Target, a bacterial phosphopantetheine-binding protein: MNDTPASSTLLAIKNIVARIKRKPELAHSLADTADLIDEVGLDSLEMLQFMLELEESLNILIDFDRLEFSSLRSIQQLAGLLDTMPRRMPATGAV

Starting binder, a nanobody (VHH): EVQLVESGGGLVQAGGSLRLSCVASGITVSTSVIAWYRQPPGNERDWVATIYRSFKVYADSVKGRFTVSRDNAKNTLYLQMNSLEPEDTATYYCWDERLEIWGQGTLVTVSS

Structure prediction before any mutation:
């Protein structure tokens, strides 16, 4: 398979999953369509930790009302959804 | 300084209900990641539930019986515990995940 440039969001997802599961090899071995629920097996607390690390890594504020369960079954779909989330850069007080 | 103070524990009959409170100072609960944990007598601390904004997650053992919520005006989190069982007997703590700060705990005893 030819390597197309993966989105920075997709790479962030893979790196965070590897860290949470404490399996560094996952950062490179996860398929772009990996299923976080049944394949990776993030439990509920791991899922929360995953979301928190995503917000910090991507500097976004995840809109949990827009987060569909189906997007957790493909990290490529999740990355696309996260790319539409607002950035966490405070405008107030910034020059 | 940051403080978390739990209250509302006590003795309750099996099948009963109890609501715990976690009053926070030095942080804003509406934007914090706060969890409830419990430590049964002589056992390790077990995760119960976490709330972050609208995201709420529960341990399987309490799902459907316990509900986490907050009152932003009072800077307070709540744990509503329904259909209590003797195995729910524990000291309950709130925990700020980002700051890694525990409350002092409140004891819940469920009698059969």
């Amino acid at each position: 398979m030819n390597d197309t440039p993966a989105s920075s969001t997709l790479l962030a997802i893979k790196n965070i999953v590897a860290r949470i599961k404490r399996k560094p090899e996952l950062a490179h071995s996860l398929a772009d369509t990996a299923d976080l629920i049944d394949e990776v097996g993030l439990d509920s607390l791991e899922m929360l930790q995953f979301m928190l690390e995503l917000e910090e890594s991507l500097n976004i504020l995840i809109d949990f009302d827009r987060l569909e369960f189906s997007s957790l079954r493909s990290i490529q779909q999740l990355a696309g959804l996260l790319d539409t989330m607002p950035r966490r850069m405070p405008a107030t007080g910034a020059v | 300084e940051v403080q978390l103070v739990e209250s509302g524990g006590g003795l309750v009959q099996a099948g009963g209900s109890l609501r715990l409170s976690c009053v926070a100072s030095g942080i804003t609960v509406s934007t914090s990641v706060i969890a409830w944990y419990r430590q049964p007598p002589g056992n390790e601390r077990d995760w119960v539930a976490t709330i972050y904004r609208s995201f709420k997650v529960y341990a399987d053992s309490v799902k459907g019986r316990f509900t986490v919520s907050r009152d932003n005006a009072k800077n307070t989190l709540y744990l509503q515990m329904n259909s209590l069982e003797p195995e729910d007997t524990a000291t309950y703590y709130c925990w700020d995940e980002r700051l890694e700060i525990w409350g002092q705990g409140t004891l819940v005893t469920v009698s059969s």

The site was a largely hydrophobic patch on the target, formed by helical residues S44, L45, M47, L48, Q49, M51, L52, E55, F64 and D65 and loop residues L61 and I62. Numbering is sequential along each chain and follows no antibody scheme.

The starting nanobody met this patch mainly through CDR2, the second of its three variable loops, using T50, Y52, R53, F55 and V57. Its CDR1 residue V33 rested on target L52, and its framework residue W47 on target L45.

All structures and changes in binding described here were computed, and none was measured. Each variant was made from the best design so far, called the reference, and compared with it.

## Variant 1: position 53

R53->Y, in CDR2, gave a predicted loss. The arginine had formed a salt bridge with target E55, hydrogen-bonded to the backbone of target I62 and lain against target L61 and F64. With tyrosine, the binder could not be placed reliably, so there were no new contacts to read. Tyrosine has no positive charge to pair with a glutamate, which was probably part of the cost. The starting design remained the reference.

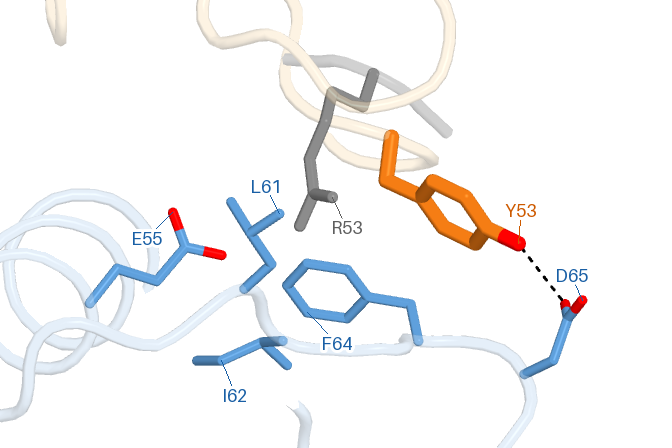
R53->Y beside target E55, L61, I62, F64 and D65, with the old side chain in gray, the new one in orange and target residues in blue. The close-ups each come from a single predicted structure, whose polar contacts are dashed; the description keeps to bonds found in a majority of the models.

## Variant 2: positions 29, 50 and 97

V29->S + T50->Y + E97->K, one substitution in each CDR, produced a predicted gain. Binder T50 had reached only target L48, whereas the larger tyrosine covered both L45 and L48. Position 29 had no stable contact before or after, and K97 gave up the faint touch of E97 on target Q49 and L52. Elsewhere, binder Y52 lost target L48 and binder R53 lost target L61.

An aromatic ring spanning two leucines was a plausible source of the gain, although this variant could not separate the three substitutions. All were carried forward.

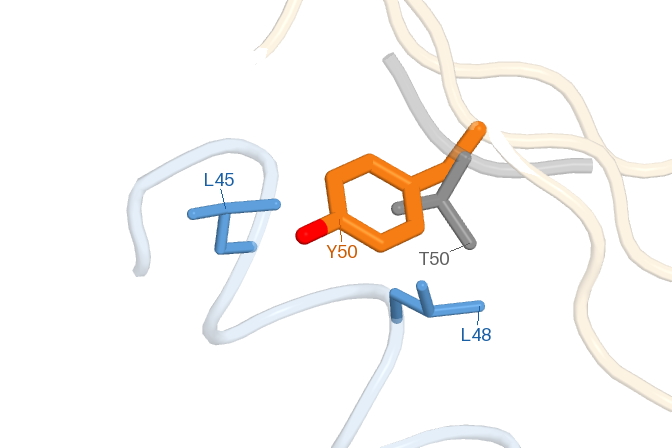
T50->Y shown with target L45 and L48.

## Variant 3: positions 34 and 54

A predicted gain followed I34->L + S54->T. Position 34, in CDR1, made no lasting contact with the target in either form, and at position 54, in CDR2, threonine grazed target F64 and D65 just as serine had. Binder R53 did recover its packing against target L61, perhaps through a small adjustment of the loop, but the contacts of the substituted residues did not explain the result. This variant became the reference.

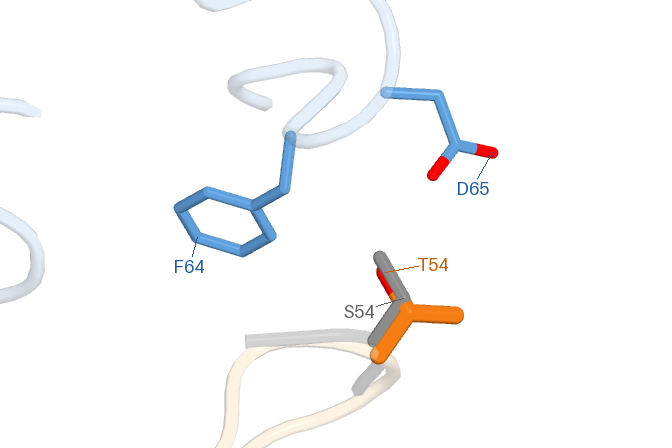
S54->T next to target F64 and D65.

## Variant 4: positions 52 and 57

Y52->R + V57->T, both in CDR2, brought a large predicted loss. Binder Y52 had served two purposes, packing against target L52, E55 and F64 while hydrogen-bonding to E55, and binder V57 had sat against target S44. No dependable arrangement of the complex emerged for the variant. Arginine might seem a natural partner for E55, but it may have been a poor replacement for a ring between hydrophobic side chains. The polar threonine could also have contributed.

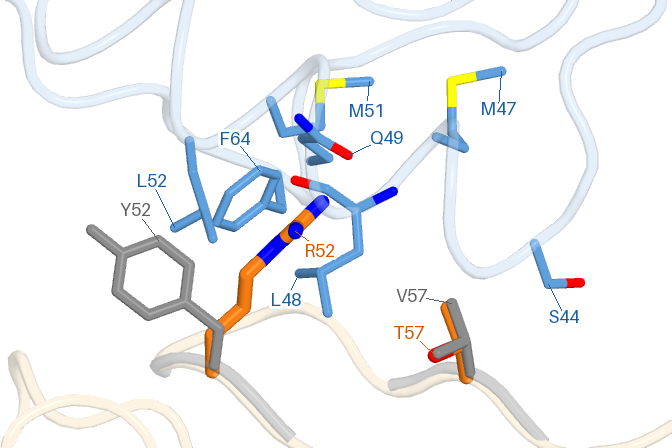
Y52->R + V57->T overlaid on the reference pose, with target S44, M47, L48, Q49, M51, L52 and F64.

## Variant 5: position 33

With V33->F, in CDR1, the predicted loss was large. Valine had packed against target L52, and phenylalanine left the binder's position on the target uncertain. Both side chains are hydrophobic, so size or shape was the likely problem: a space that suits a compact valine may have no room for a rigid ring.

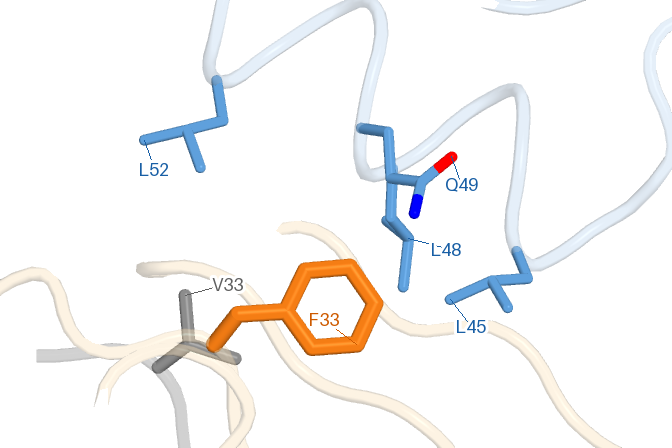
V33->F near target L45, L48, Q49 and L52.

## Variant 6: position 50

Y50->T, which restored the starting residue, led to a predicted loss. Threonine kept the contact with target L48 but no longer reached target L45. Because nothing else was substituted, this variant showed that tyrosine was favored here in its own right, probably because it buried more of the leucine surface. Y50 stayed in the reference.

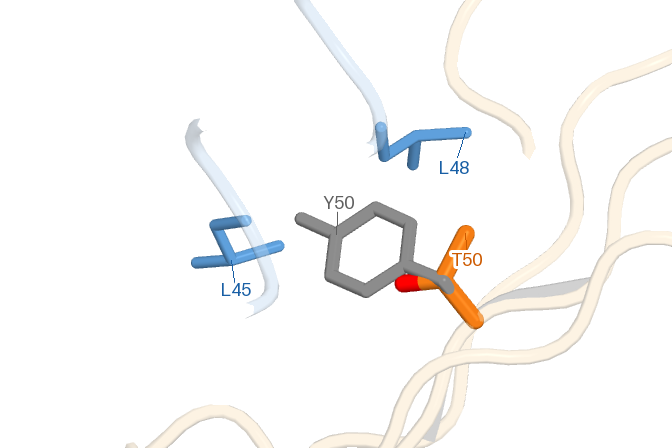
Y50->T alongside target L45 and L48.

## Variant 7: positions 54, 55 and 57

The CDR2 combination T54->V + F55->H + V57->R resulted in a large predicted loss. In the reference, binder F55 nestled among target M47, L48, M51 and F64, while T54 brushed target F64 and D65 and V57 met target S44. The variant's contacts could not be assigned with confidence. Putting a more polar histidine into a hydrophobic cluster was one likely cost, and a long, charged arginine in place of valine another, but their shares were unknown.

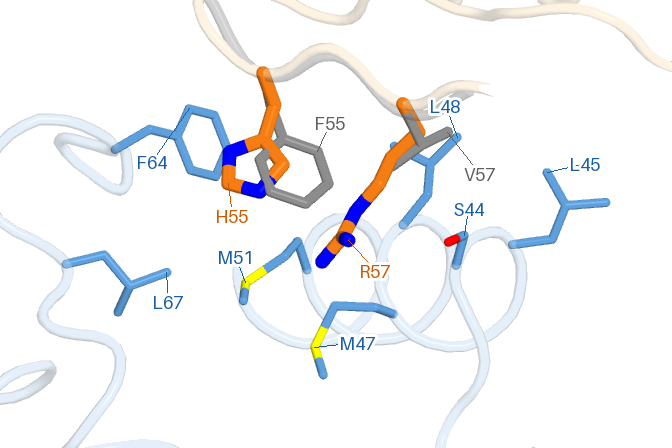
F55->H + V57->R laid onto the reference pose, with target S44, L45, M47, L48, M51, F64 and L67.

## Variant 8: position 54

T54->P caused a large predicted loss. Threonine had only skimmed target F64 and D65, whereas proline packed against F64, and the neighboring contacts shifted. Binder Y52 exchanged target F64 for L48, binder Y50 lost target L48, and binder V57 picked up target L45 and L48.

Proline restricts the backbone and lacks an amide hydrogen, so it may have reshaped CDR2 unfavorably. A closer contact at one residue did not make a better interface overall.

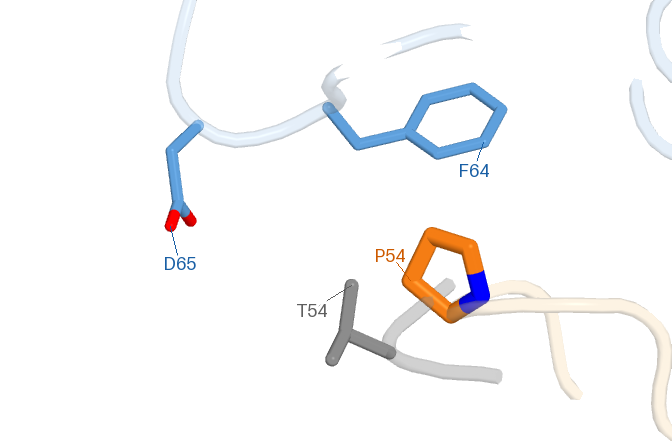
T54->P with target F64 and D65.

## Variant 9: positions 33, 50 and 53

For V33->R + Y50->R + R53->S, the outcome was a large predicted loss. Binder V33 and Y50 had covered target L52, L45 and L48 between them, and R53 had supplied the salt bridge to target E55. No convincing binding geometry was found afterward. Any of the three could have been responsible, since two put charges where leucines had been covered and the third removed a charge that had a partner.

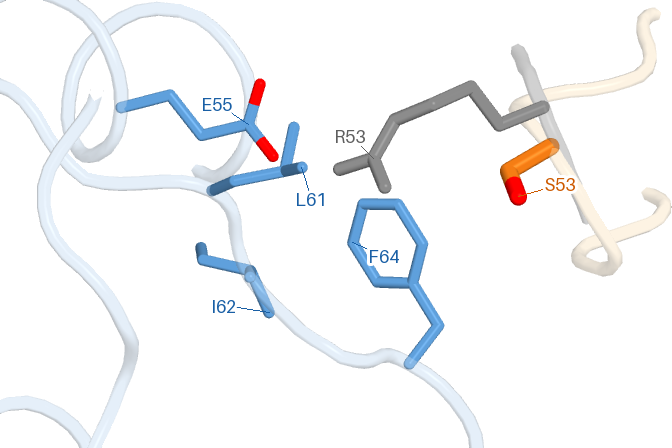
R53->S superimposed on the reference pose, with target E55, L61, I62 and F64.

## Variant 10: positions 29, 50 and 97

S29->V + Y50->T + K97->L came out as a large predicted loss. Position 50 again kept target L48 and lost L45, and binder F55 also lost its contact with target M51. Positions 29 and 97 had no persistent target contact in either form. The loss exceeded that of Y50->T alone, suggesting that one or both mattered indirectly, though the contacts did not show how.

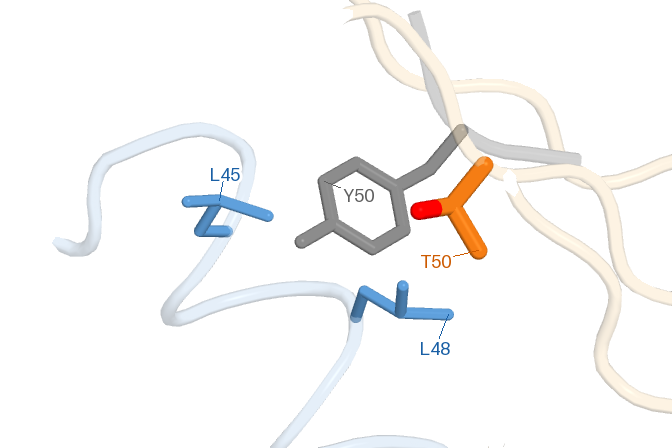
The Y50->T substitution beside target L45 and L48.

## Variant 11: position 55

A large predicted loss accompanied F55->V. The phenylalanine had touched target M47, L48, M51 and F64, and with valine the binder found no well-defined placement. Valine is also hydrophobic, but it was probably too short to fill this part of the site, and it offered no ring to meet target F64.

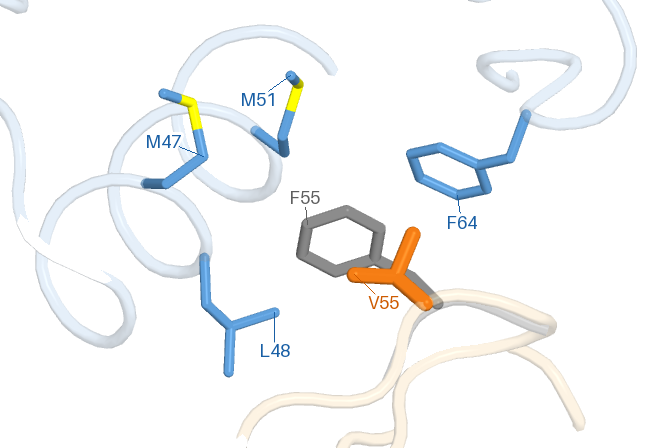
F55->V among target M47, L48, M51 and F64.

## Variant 12: position 50

Y50->E incurred a large predicted loss. Where tyrosine had lain across target L45 and L48, glutamate gave no trustworthy model of the complex. Leucines cannot compensate a carboxylate for the water it sheds on burial, which may explain why glutamate fared worse here than the small, neutral threonine.

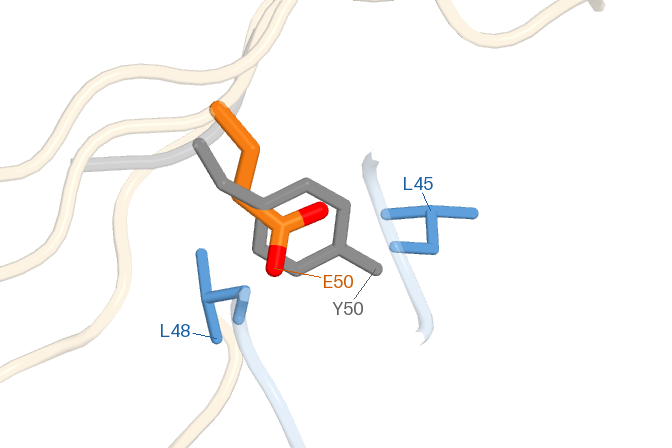
Y50->E next to target L45 and L48.

## Variant 13: positions 30 and 50

Combining S30->E + Y50->T gave a predicted loss. Position 30, in CDR1, formed no regular contact as either serine or glutamate. Threonine at position 50 once more left target L45, although binder Y52 gained a contact with target L48. The outcome resembled that of Y50->T alone, so the missing tyrosine seemed enough to account for it.

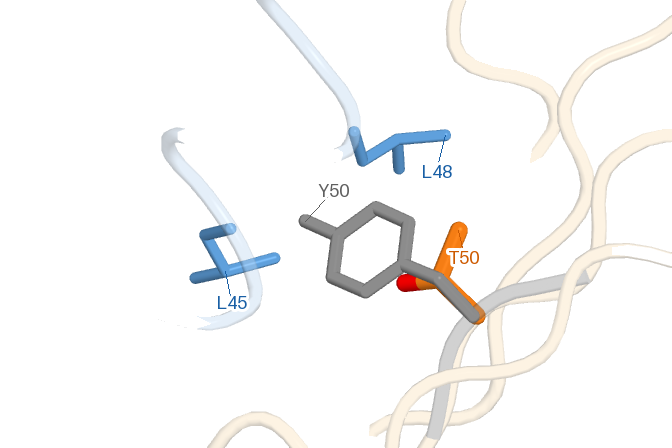
Target L45 and L48 drawn around Y50->T.

## Variant 14: positions 34, 50 and 97

L34->I + Y50->T + K97->E returned three positions to their starting residues, at a predicted loss. Neither position 34 nor position 97 engaged the target steadily, before or after. Binder T50 reached target L48 but not L45, while binder V57 gained a contact with L48. This again fitted a preference for tyrosine at position 50 and revealed little about the other two substitutions.

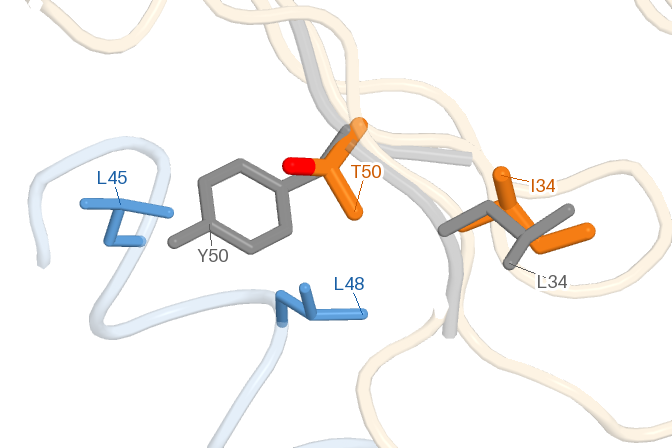
Y50->T + L34->I with target L45 and L48.

## Variant 15: position 32

S32->A, in CDR1, yielded a predicted gain. Neither serine nor alanine had a stable contact with the target, so the contacts offered no explanation. Removing the hydroxyl might have helped the loop settle around the adjacent binder V33, but that remained conjecture. A32 was kept, joining the substitutions from variants 2 and 3 in the new reference.

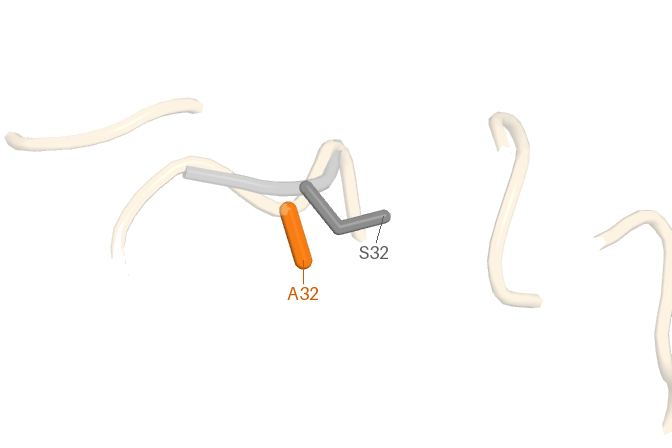
S32->A, with no target residue near enough to be drawn.

## Variant 16: positions 50, 52 and 55

Y50->W + Y52->F + F55->Y exchanged three aromatic residues for other aromatics and produced a large predicted loss. Together, the original rings had covered target L45, M47, L48, M51, L52, E55 and F64; the new set could not be positioned with any certainty.

Each exchange carried a possible cost. Tryptophan added bulk at position 50, phenylalanine at 52 lacked a hydroxyl to hydrogen-bond with target E55, and tyrosine at 55 brought a hydroxyl into hydrophobic surroundings. Which mattered most was unresolved.

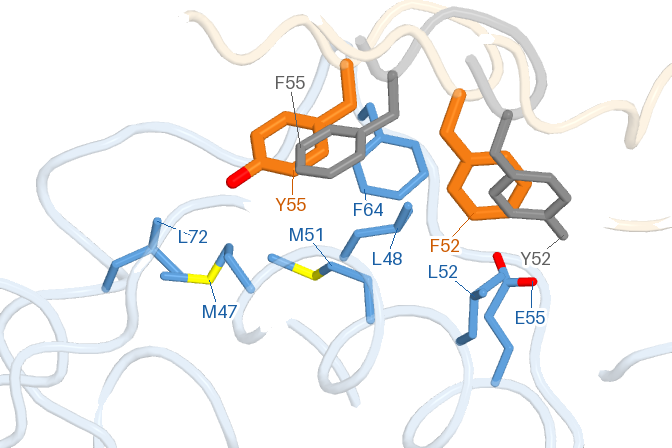
Y52->F + F55->Y with target M47, L48, M51, L52, E55, F64 and L72.

## Variant 17: positions 28 and 30

T28->D + S30->E left predicted binding essentially unchanged. These CDR1 positions had no consistent target contact before or after, which probably explained why two added negative charges were tolerated. With no advantage to show, neither substitution was carried forward.

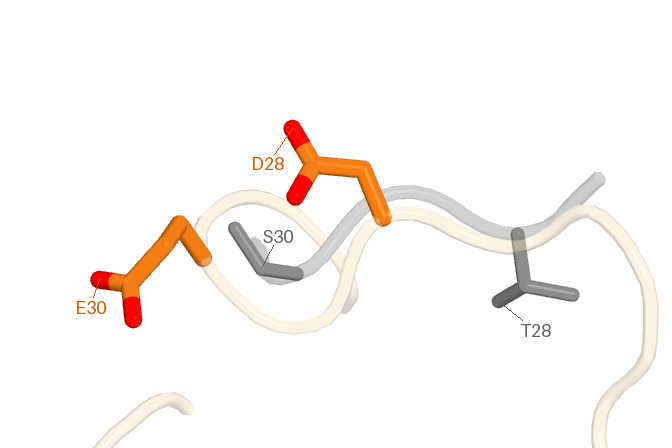
T28->D + S30->E, with no target residue close enough to appear.

## Variant 18: positions 52 and 55

Y52->M + F55->W registered a large predicted loss. Methionine retained the tyrosine's contacts with target L52, E55 and F64 and added L48, but the hydrogen bond to E55 was gone. Tryptophan kept target M47, L48, M51 and F64 and extended to target F69.

The variant thus touched more of the target and still fared worse. The missing hydrogen bond, the flexibility of methionine or crowding by tryptophan could each have been the cause.

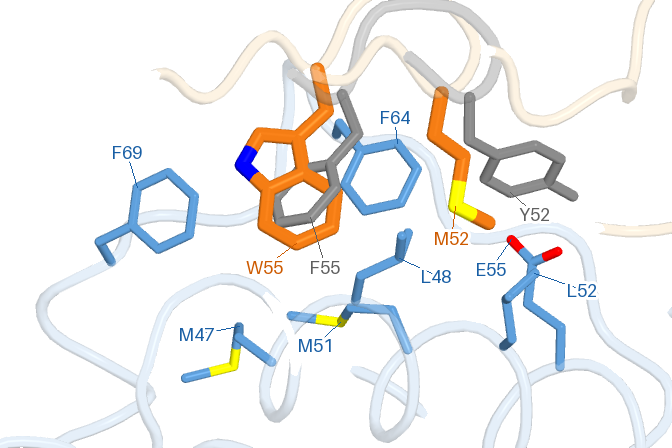
Y52->M + F55->W amid target M47, L48, M51, L52, E55, F64 and F69.

## The design and its site

The best design overall was variant 15, which carried V29->S + S32->A + I34->L + T50->Y + S54->T + E97->K. It showed a large predicted gain over the starting nanobody, and its interface was modelled with confidence.

Final sequence: EVQLVESGGGLVQAGGSLRLSCVASGITSSTAVLAWYRQPPGNERDWVAYIYRTFKVYADSVKGRFTVSRDNAKNTLYLQMNSLEPEDTATYYCWDKRLEIWGQGTLVTVSS

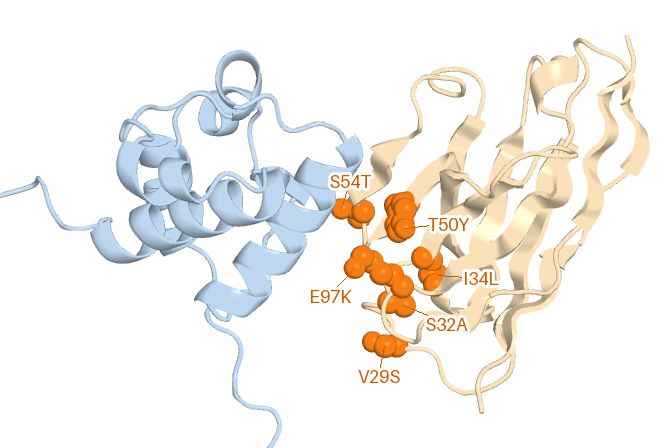
The whole final complex, with the target in pale blue, the binder in pale orange and side chains that differ from the start as orange spheres.

The predictions favored a binder that covered the target's hydrophobic patch with particular CDR2 rings: Y50 across target L45 and L48, F55 among target M47, L48, M51 and F64, and Y52 against target L52 and F64. They also favored polar partners for target E55, with a hydrogen bond from binder Y52 and a salt bridge from binder R53, which reached the backbone of target I62 as well. Around this core, a compact binder V33 suited target L52. Binder W47 and V57 met target L45 and S44 respectively, though neither was tested alone. Away from the contacts, alanine was preferred to serine at binder position 32, and acidic residues were tolerated at 28 and 30.

The changes to avoid in the binder, according to the predictions, were threonine or glutamate at position 50, a bulky ring at 33, loss of the arginine at 53, proline at 54 and a small side chain at 55. Combinations that put charge against the target's leucines, or replaced the CDR2 rings even with similar residues, were also disfavored.